The target is large ribosomal subunit protein uL18 from Fibrobacterota.

Target sequence: MTAIAKKRIQSRIARHERVRKSVVGTAECPRLAVRRSLSHMVAQIIDDENNKSLVQLTTTAKEFQAKFGEMTKSEQSKQLGIQIAEVAKSKGIESVVFDRGGYIYHGRVQALAEGAREGGLKF

Starting minibinder sequence: HERPLTDESVINIVSTAINTAIDIYDDYRESGGSGEDRREAREGVTAAIEIAVETIEAARRRQ

The two are predicted to dock like this:
Amino acid sequence: MTAIAKKRIQSRIARHERVRKSVVGTAECPRLAVRRSLSHMVAQIIDDENNKSLVQLTTTAKEFQAKFGEMTKSEQSKQLGIQIAEVAKSKGIESVVFDRGGYIYHGRVQALAEGAREGGLKF
Amino acid sequence: HERPLTDESVINIVSTAINTAIDIYDDYRESGGSGEDRREAREGVTAAIEIAVETIEAARRRQ
Repeated sequence: MTAIAKKRIQSRIARHERVRKSVVGTAECPRLAVRRSLSHMVAQIIDDENNKSLVQLTTTAKEFQAKFGEMTKSEQSKQLGIQIAEVAKSKGIESVVFDRGGYIYHGRVQALAEGAREGGLKF
Repeated sequence: HERPLTDESVINIVSTAINTAIDIYDDYRESGGSGEDRREAREGVTAAIEIAVETIEAARRRQ
């Protein structure tokens, strides 16, 4: 890992720590947390109030790739958002606070959020 | 009203991340295990673990 890449990761983490001061999940409005890798997205819904992970989905899952693997990374991110919204609704979760992970609200992160809204999550 | 971070909470958060990472690894093995697939699996495992680690660390700061 280069010195520039390490510095950028640390900067994202620092930005995320600042955002987390105001982005906190509750039982009624849990946190939709995302992480972006070069190739994939990971999303979780977390109740920070009770310290519980409620839902976790990834674009790496075999069933996900079977359905959506030929789509672009942004399109896959949108589909992941739709899927996590569907699972969340089956668990009685209607609203979330979106935690962009210290990433800019753009590209795959934005696509996932748009998919989650399309799937019915309010935020 | 925040509840304390209990052993059960930590176990739940960590177990979820580990199970996700195992699923990513199993899918990598089923895909034939190419070098590109290995890099993607590593990234996914890292991402799943990072969410769990950050969540626990933030909860500890709130204690």

All structures and binding effects described here are computed, not measured.

## Design 1

Q: What happens when the starting binder changes arginine 3 to glutamate and aspartate 27 to histidine?

A: The result is far superior by the score and becomes the working design. The start has no reliably predicted placement. Now binder Glu3 makes backbone hydrogen bonds to target Glu49 and Asn51, while binder His27 hydrogen-bonds to target His40 and rests against Thr60 and Gln65. This comparison cannot divide the credit.

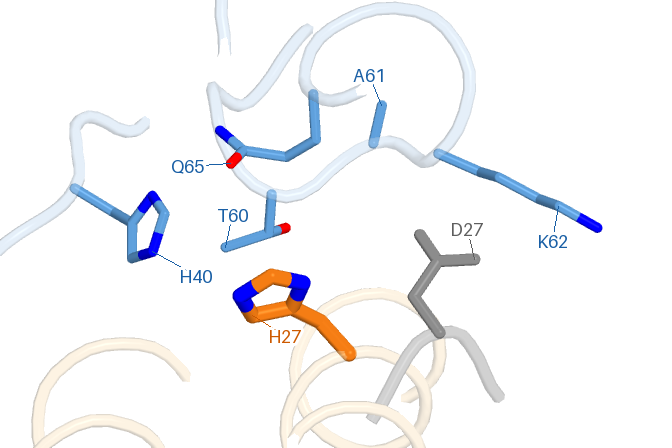
Binder aspartate 27 (gray) to histidine (orange), with target residues including His40, Thr60 and Gln65 in blue. Each close-up shows one of several predicted models, with close polar atoms joined by dashes; the text goes by what most predictions agree on, which may be fewer bonds.

## Design 2

Q: How does the binder fare on changing glutamate 3 to histidine and aspartate 23 to asparagine?

A: It is about level by the score, so neither substitution is kept. Binder His3 preserves the backbone bonds and hydrogen-bonds to target Asn50, and binder Asn23 adds bonds to target Thr58 and Thr60. These may merely replace bonds to water.

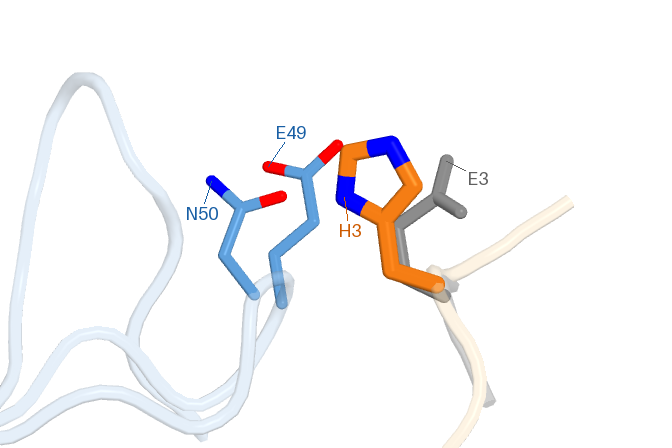
Binder glutamate 3 to histidine, beside target Glu49 and Asn50.

## Design 3

Q: What comes of changing binder histidine 27 to phenylalanine and alanine 47 to leucine?

A: The pair is inferior by the score and is dropped. Binder Phe27 still meets target Thr60 and Gln65, but lacks ring nitrogens to hydrogen-bond with His40. Binder Leu47 reaches beyond target Arg35 to Arg36 and Ser37, and two hydrogen bonds vanish elsewhere. Lost polarity or added bulk could be responsible.

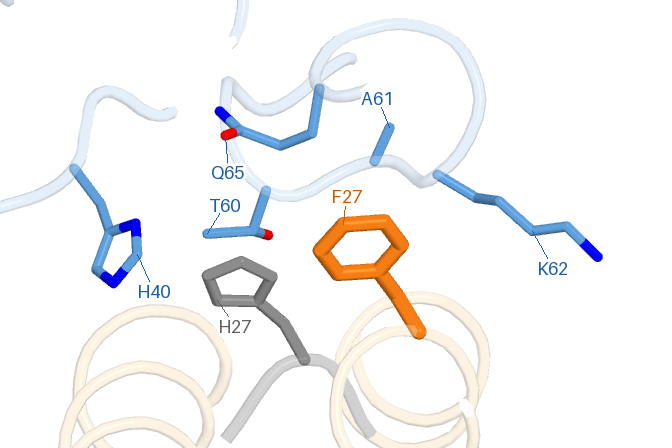
Binder histidine 27 to phenylalanine, near target His40, Thr60 and Gln65.

## Design 4

Q: What if the binder changes histidine 27 to aspartate and glutamate 54 to serine?

A: By the score this is far inferior, and the working design stands. No dependable pose remains. Binder His27's bond to target His40 and binder Glu54's salt bridges to target Arg20 and Arg31 may both serve as anchors; short, neutral serine cannot form such bridges.

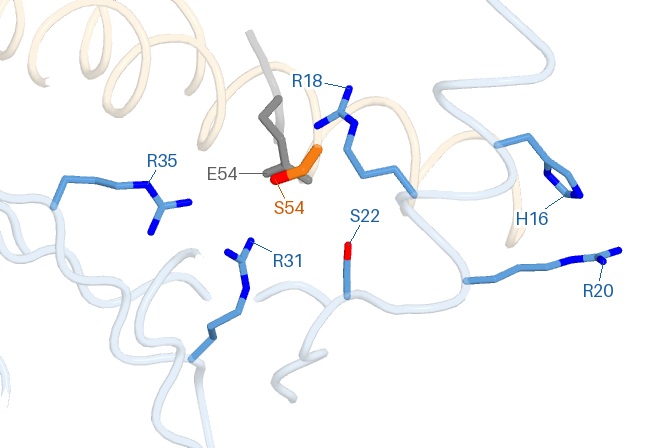
Binder glutamate 54 to serine, with target His16, Arg20 and Arg31.

## Design 5

Q: What is the effect of changing binder isoleucine 24 to leucine and glutamate 50 to lysine?

A: The design is inferior by the score and is set aside. Binder Leu24 sits more fully against target Thr60, but binder Lys50 loses glutamate's salt bridges to target Arg12 and Arg35. Putting positive charge near two arginines is the likelier cause.

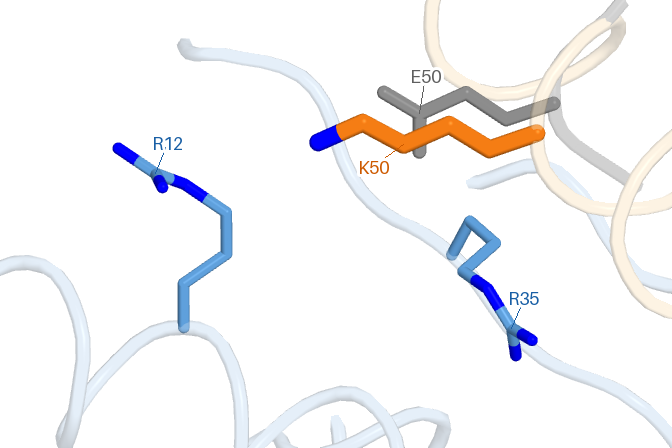
Binder glutamate 50 to lysine, with target Arg12 and Arg35.

## Design 6

Q: How does the binder respond to changing threonine 16 to tyrosine and threonine 55 to tyrosine?

A: It is far inferior by the score, so both threonines stay. Binder Thr16 lies against target Ser53 and Gln56, and binder Thr55 hydrogen-bonds to target Arg31. With tyrosines, the binder cannot be placed reliably, perhaps because one or both rings lack room.

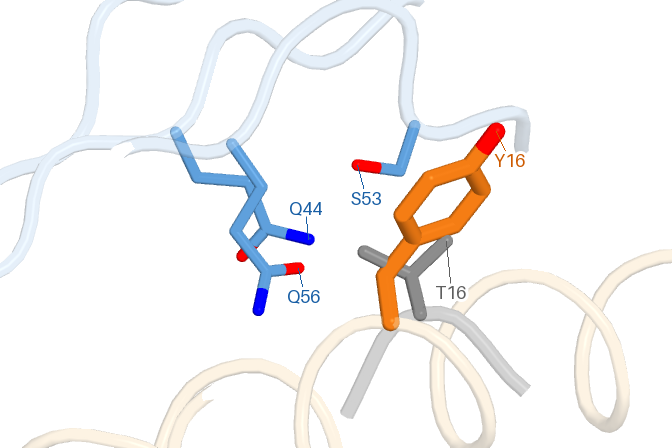
Binder threonine 16 to tyrosine, near target Gln44, Ser53 and Gln56.

## Design 7

Q: What does changing binder alanine 58 to tyrosine do?

A: This substitution is superior by the score and joins the working design. Alanine makes no lasting contact, whereas tyrosine lies against target Arg20 and Val24. The ring probably helps by covering the valine and the hydrocarbon part of the arginine.

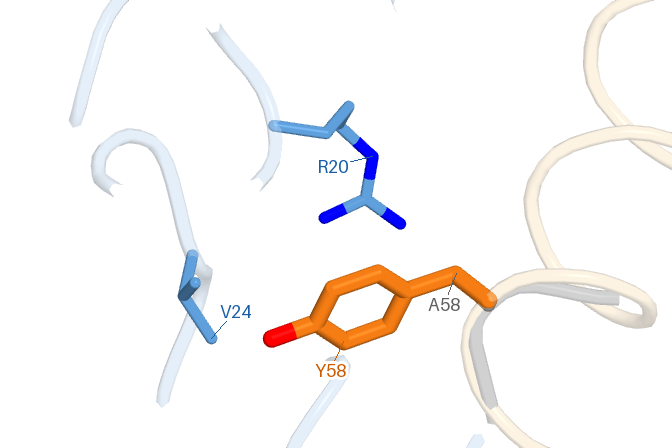
Binder alanine 58 to tyrosine, with target Arg20 and Val24.

## Design 8

Q: What follows from changing binder leucine 5 to alanine and isoleucine 24 to valine?

A: Far inferior by the score, this design is discarded. Binder Ala5 still touches target Asn51, and binder Val24 loses only glancing contacts with target Val42 and Thr58. However, binder Glu3 loses its backbone bonds to the target, suggesting that one or both larger side chains help seat the binder's opening loop.

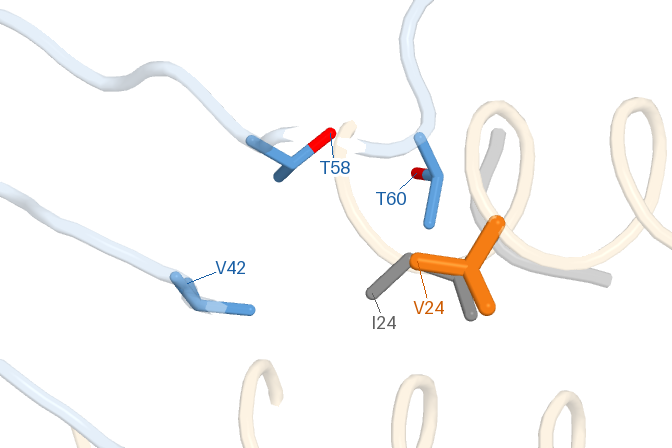
Binder isoleucine 24 to valine, near target Val42, Thr58 and Thr60.

## Design 9

Q: What results from changing binder glutamate 2 to histidine and threonine 16 to alanine?

A: The pair is superior by the score, and both are carried forward. Binder His2, like glutamate, only grazes target Glu49 but may ease charge repulsion. Binder Ala16 keeps target Gln56 and gives up Ser53, while binder Asn12 and Arg62 settle against target Lys52 and Asp48, respectively. Either substitution could account for the gain.

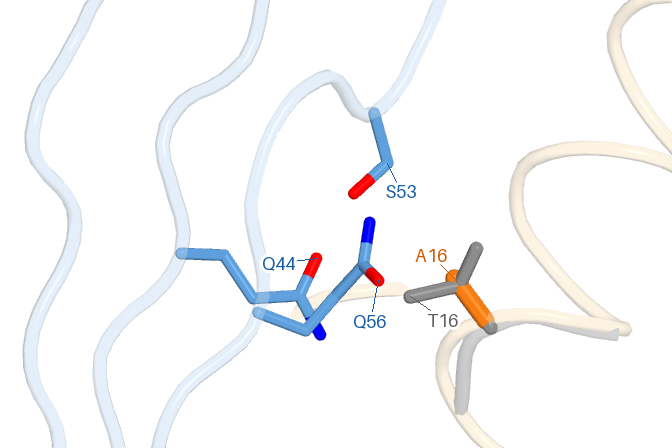
Binder threonine 16 to alanine, near target Gln44, Ser53 and Gln56.

## Design 10

Q: What if the binder changes isoleucine 13 to tyrosine and alanine 59 to tyrosine?

A: The outcome is inferior by the score, and neither is retained. Binder Tyr13 spreads from target Asn51 to Ile46, Lys52 and Ser53, and binder Tyr59 hydrogen-bonds to target Asp48. Yet binder Asn12 loses target Lys52 and Ser53, so the rings may displace more useful contacts than they add.

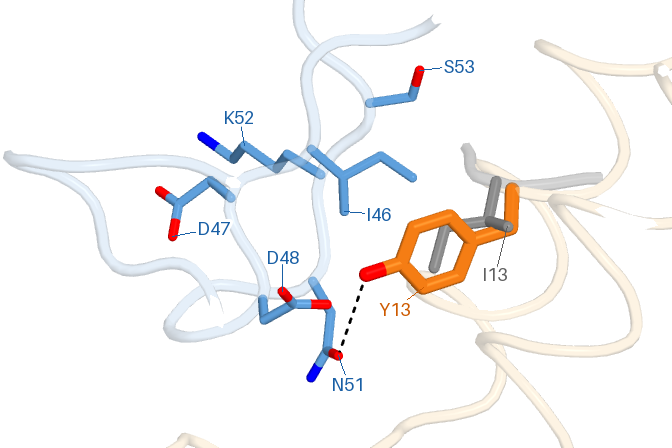
Binder isoleucine 13 to tyrosine, with target Ile46, Asn51, Lys52 and Ser53.

## Design 11

Q: How does changing binder histidine 1 to tyrosine and glutamate 3 to serine turn out?

A: It roughly ties by the score, leaving the working design unchanged. Either residue at binder position 1 just brushes target Glu49. Binder Ser3 keeps the bonds to target Glu49 and Asn51, which use its backbone and evidently tolerate different side chains.

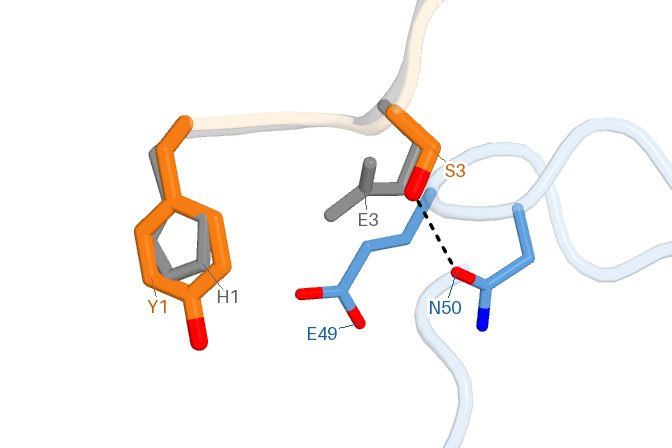
Binder glutamate 3 to serine and histidine 1 to tyrosine, beside target Glu49 and Asn50.

## Design 12

Q: What happens on changing binder histidine 2 to arginine?

A: Little changes by the score, and histidine stays. Arginine skims target Val24, Gly25 and Asp48 as well as Glu49, without engaging any firmly. Binder Arg62 loses its hold on target Asp48, at no evident cost.

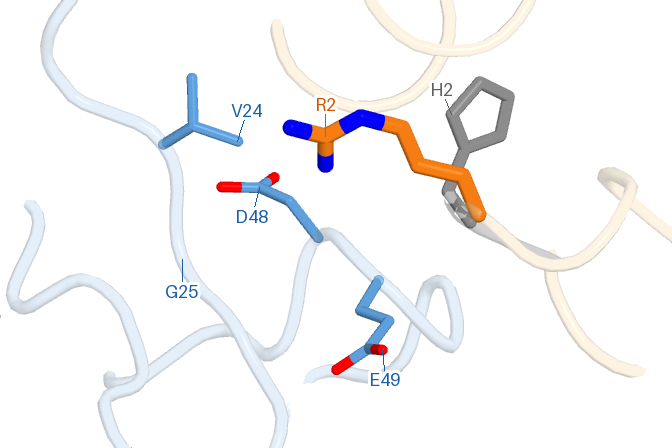
Binder histidine 2 to arginine, near target Val24, Gly25, Asp48 and Glu49.

## Design 13

Q: What comes of changing binder alanine 47 to tyrosine and glutamate 54 to glutamine?

A: By the score, the pair is inferior and is not kept. Binder Tyr47 adds contact with target Arg36 and Ser37. Binder Gln54 trades salt bridges to target Arg20 and Arg31 for hydrogen bonds to His16 and Arg35. Losing the charge is a plausible cause, though the ring's bulk may contribute.

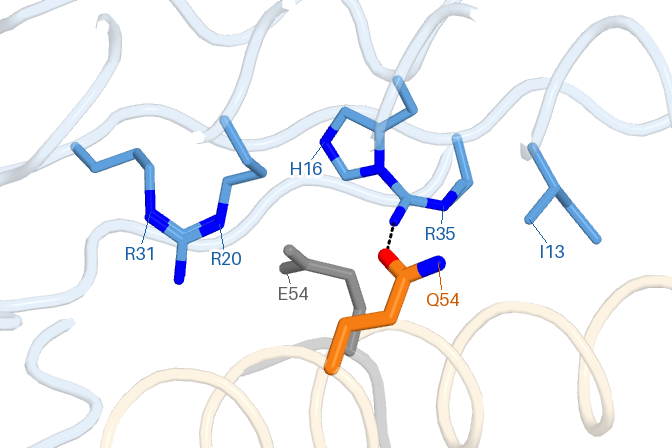
Binder glutamate 54 to glutamine, with target His16, Arg20, Arg31 and Arg35.

## Design 14

Q: How does the binder fare on changing histidine 27 to aspartate and glutamate 50 to aspartate?

A: It is inferior by the score, so the working design holds. Binder Asp27 shifts from target Thr60 and Gln65 to Ala61 and Lys62. The shorter binder Asp50 keeps both salt bridges but no longer lies along target Arg35. Either change in packing might explain the decline.

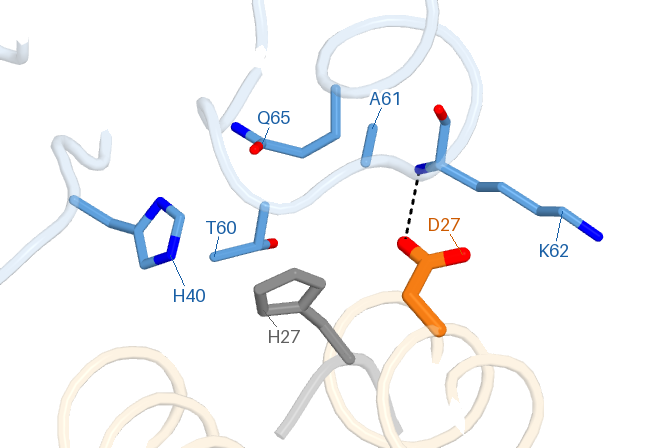
Binder histidine 27 to aspartate, near target Thr60, Ala61, Lys62 and Gln65.

## Design 15

Q: What is the effect of changing binder glutamate 3 to arginine?

A: The two are comparable by the score, and glutamate remains. Arginine loses contact with target Asn50 but retains the backbone bonds to Glu49 and Asn51. Since this restores the starting residue, binder His27 probably supplies most of the gain in Design 1.

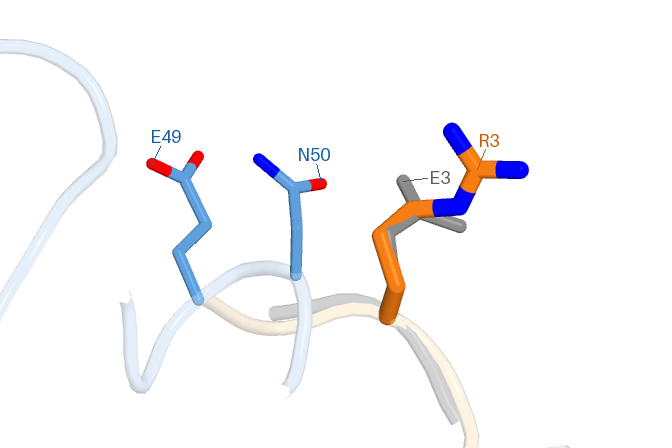
Binder glutamate 3 to arginine, beside target Glu49 and Asn50.

## Design 16

Q: What does changing binder aspartate 23 to histidine do?

A: It makes no clear difference by the score and is not adopted. Both side chains scarcely reach target Thr60, suggesting that this position contributes little.

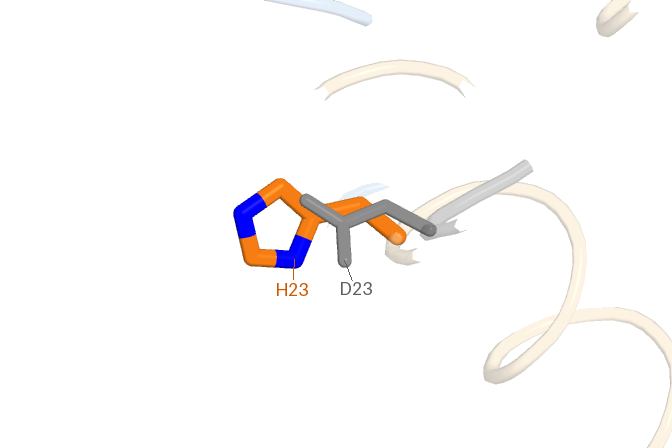
Binder aspartate 23 to histidine, with no target residue close enough to draw.

## Design 17

Q: What follows from changing binder glutamate 54 to asparagine?

A: Asparagine is inferior by the score, so glutamate stays. Contact with target His16 and Arg20 survives, but a hydrogen bond to Arg20 replaces the salt bridges to Arg20 and Arg31. This lone substitution isolates binder Glu54, whose charge and reach appear to suit the basic patch.

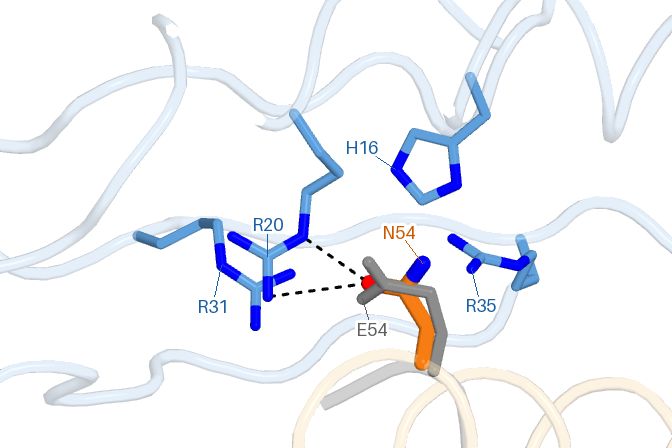
Binder glutamate 54 to asparagine, with target His16, Arg20 and Arg31.

## Design 18

Q: What if the binder changes glutamate 43 to phenylalanine and isoleucine 51 to alanine?

A: The result is far inferior by the score and is dropped. Binder Phe43 stays against target Ser37 and Leu38 but cannot make glutamate's hydrogen bond to the Leu38 backbone. Binder Ala51 keeps target Arg35 but falls short of Gln44. The missing bond and thinner packing may both matter.

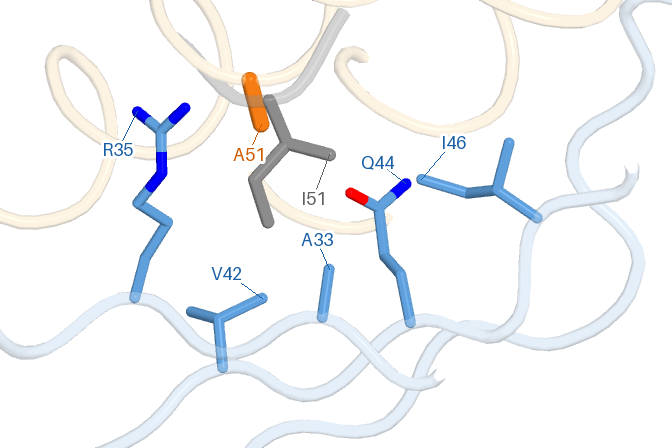
Binder isoleucine 51 to alanine, near target Ala33, Arg35, Val42 and Gln44.

## Design 19

Q: What results from changing binder serine 9 to glutamate and tyrosine 58 to alanine?

A: By the score this is far inferior, and neither is kept. Binder Glu9 still touches target Asn51, but binder Ala58 loses target Arg20 and Val24, and binder Glu3 and Pro4 lose their backbone bonds to the target. Removing the ring likely explains part of the fall, and the disturbed loop may add to it.

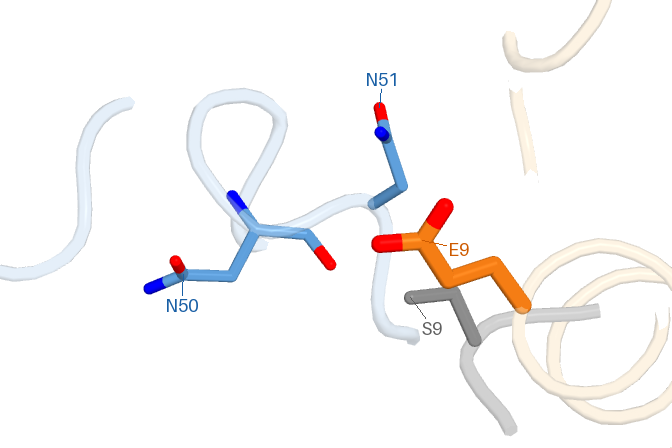
Binder serine 9 to glutamate, beside target Asn50 and Asn51.

## What the target favors

The best overall is Design 9, far superior to the start by the score and with a confidently predicted interface. It carries glutamate 2 to histidine, arginine 3 to glutamate, threonine 16 to alanine, aspartate 27 to histidine and alanine 58 to tyrosine.

Final sequence: HHEPLTDESVINIVSAAINTAIDIYDHYRESGGSGEDRREAREGVTAAIEIAVETIEYARRRQ

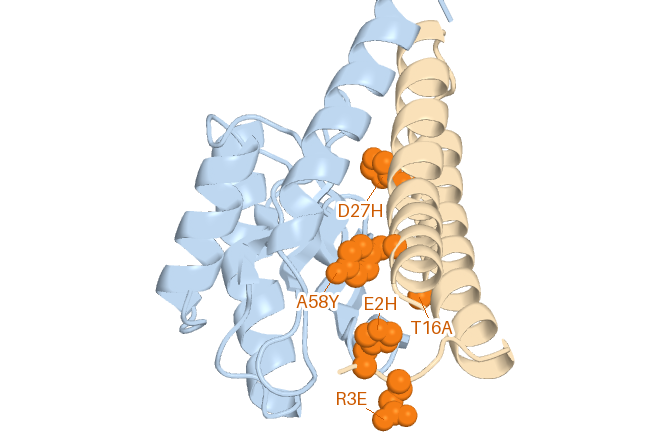
The final complex, with the target pale blue, the binder pale orange and side chains that differ from the start as orange spheres.

On the binder's second helix, the predictions favor glutamate at 54 for target Arg20 and Arg31, and tyrosine at 58 over target Arg20 and Val24. Paired substitutions give less certain support to binder Glu50 facing target Arg12 and Arg35, a sizeable hydrophobic residue at 51, and a hydrogen-bonding one at 43.

On the first helix, they favor histidine at 27, near target Thr60 and Gln65, and probably a small residue at 16. The binder's opening loop holds target Glu49 and Asn51 through its backbone, so position 3 accepts varied side chains.

The predictions argue against removing the acids that face the target's arginines, or shrinking binder Leu5 and Ile24 together. Bulky replacements at binder positions 13, 16, 47, 55 and 59 appear only in inferior designs, although none is tested alone.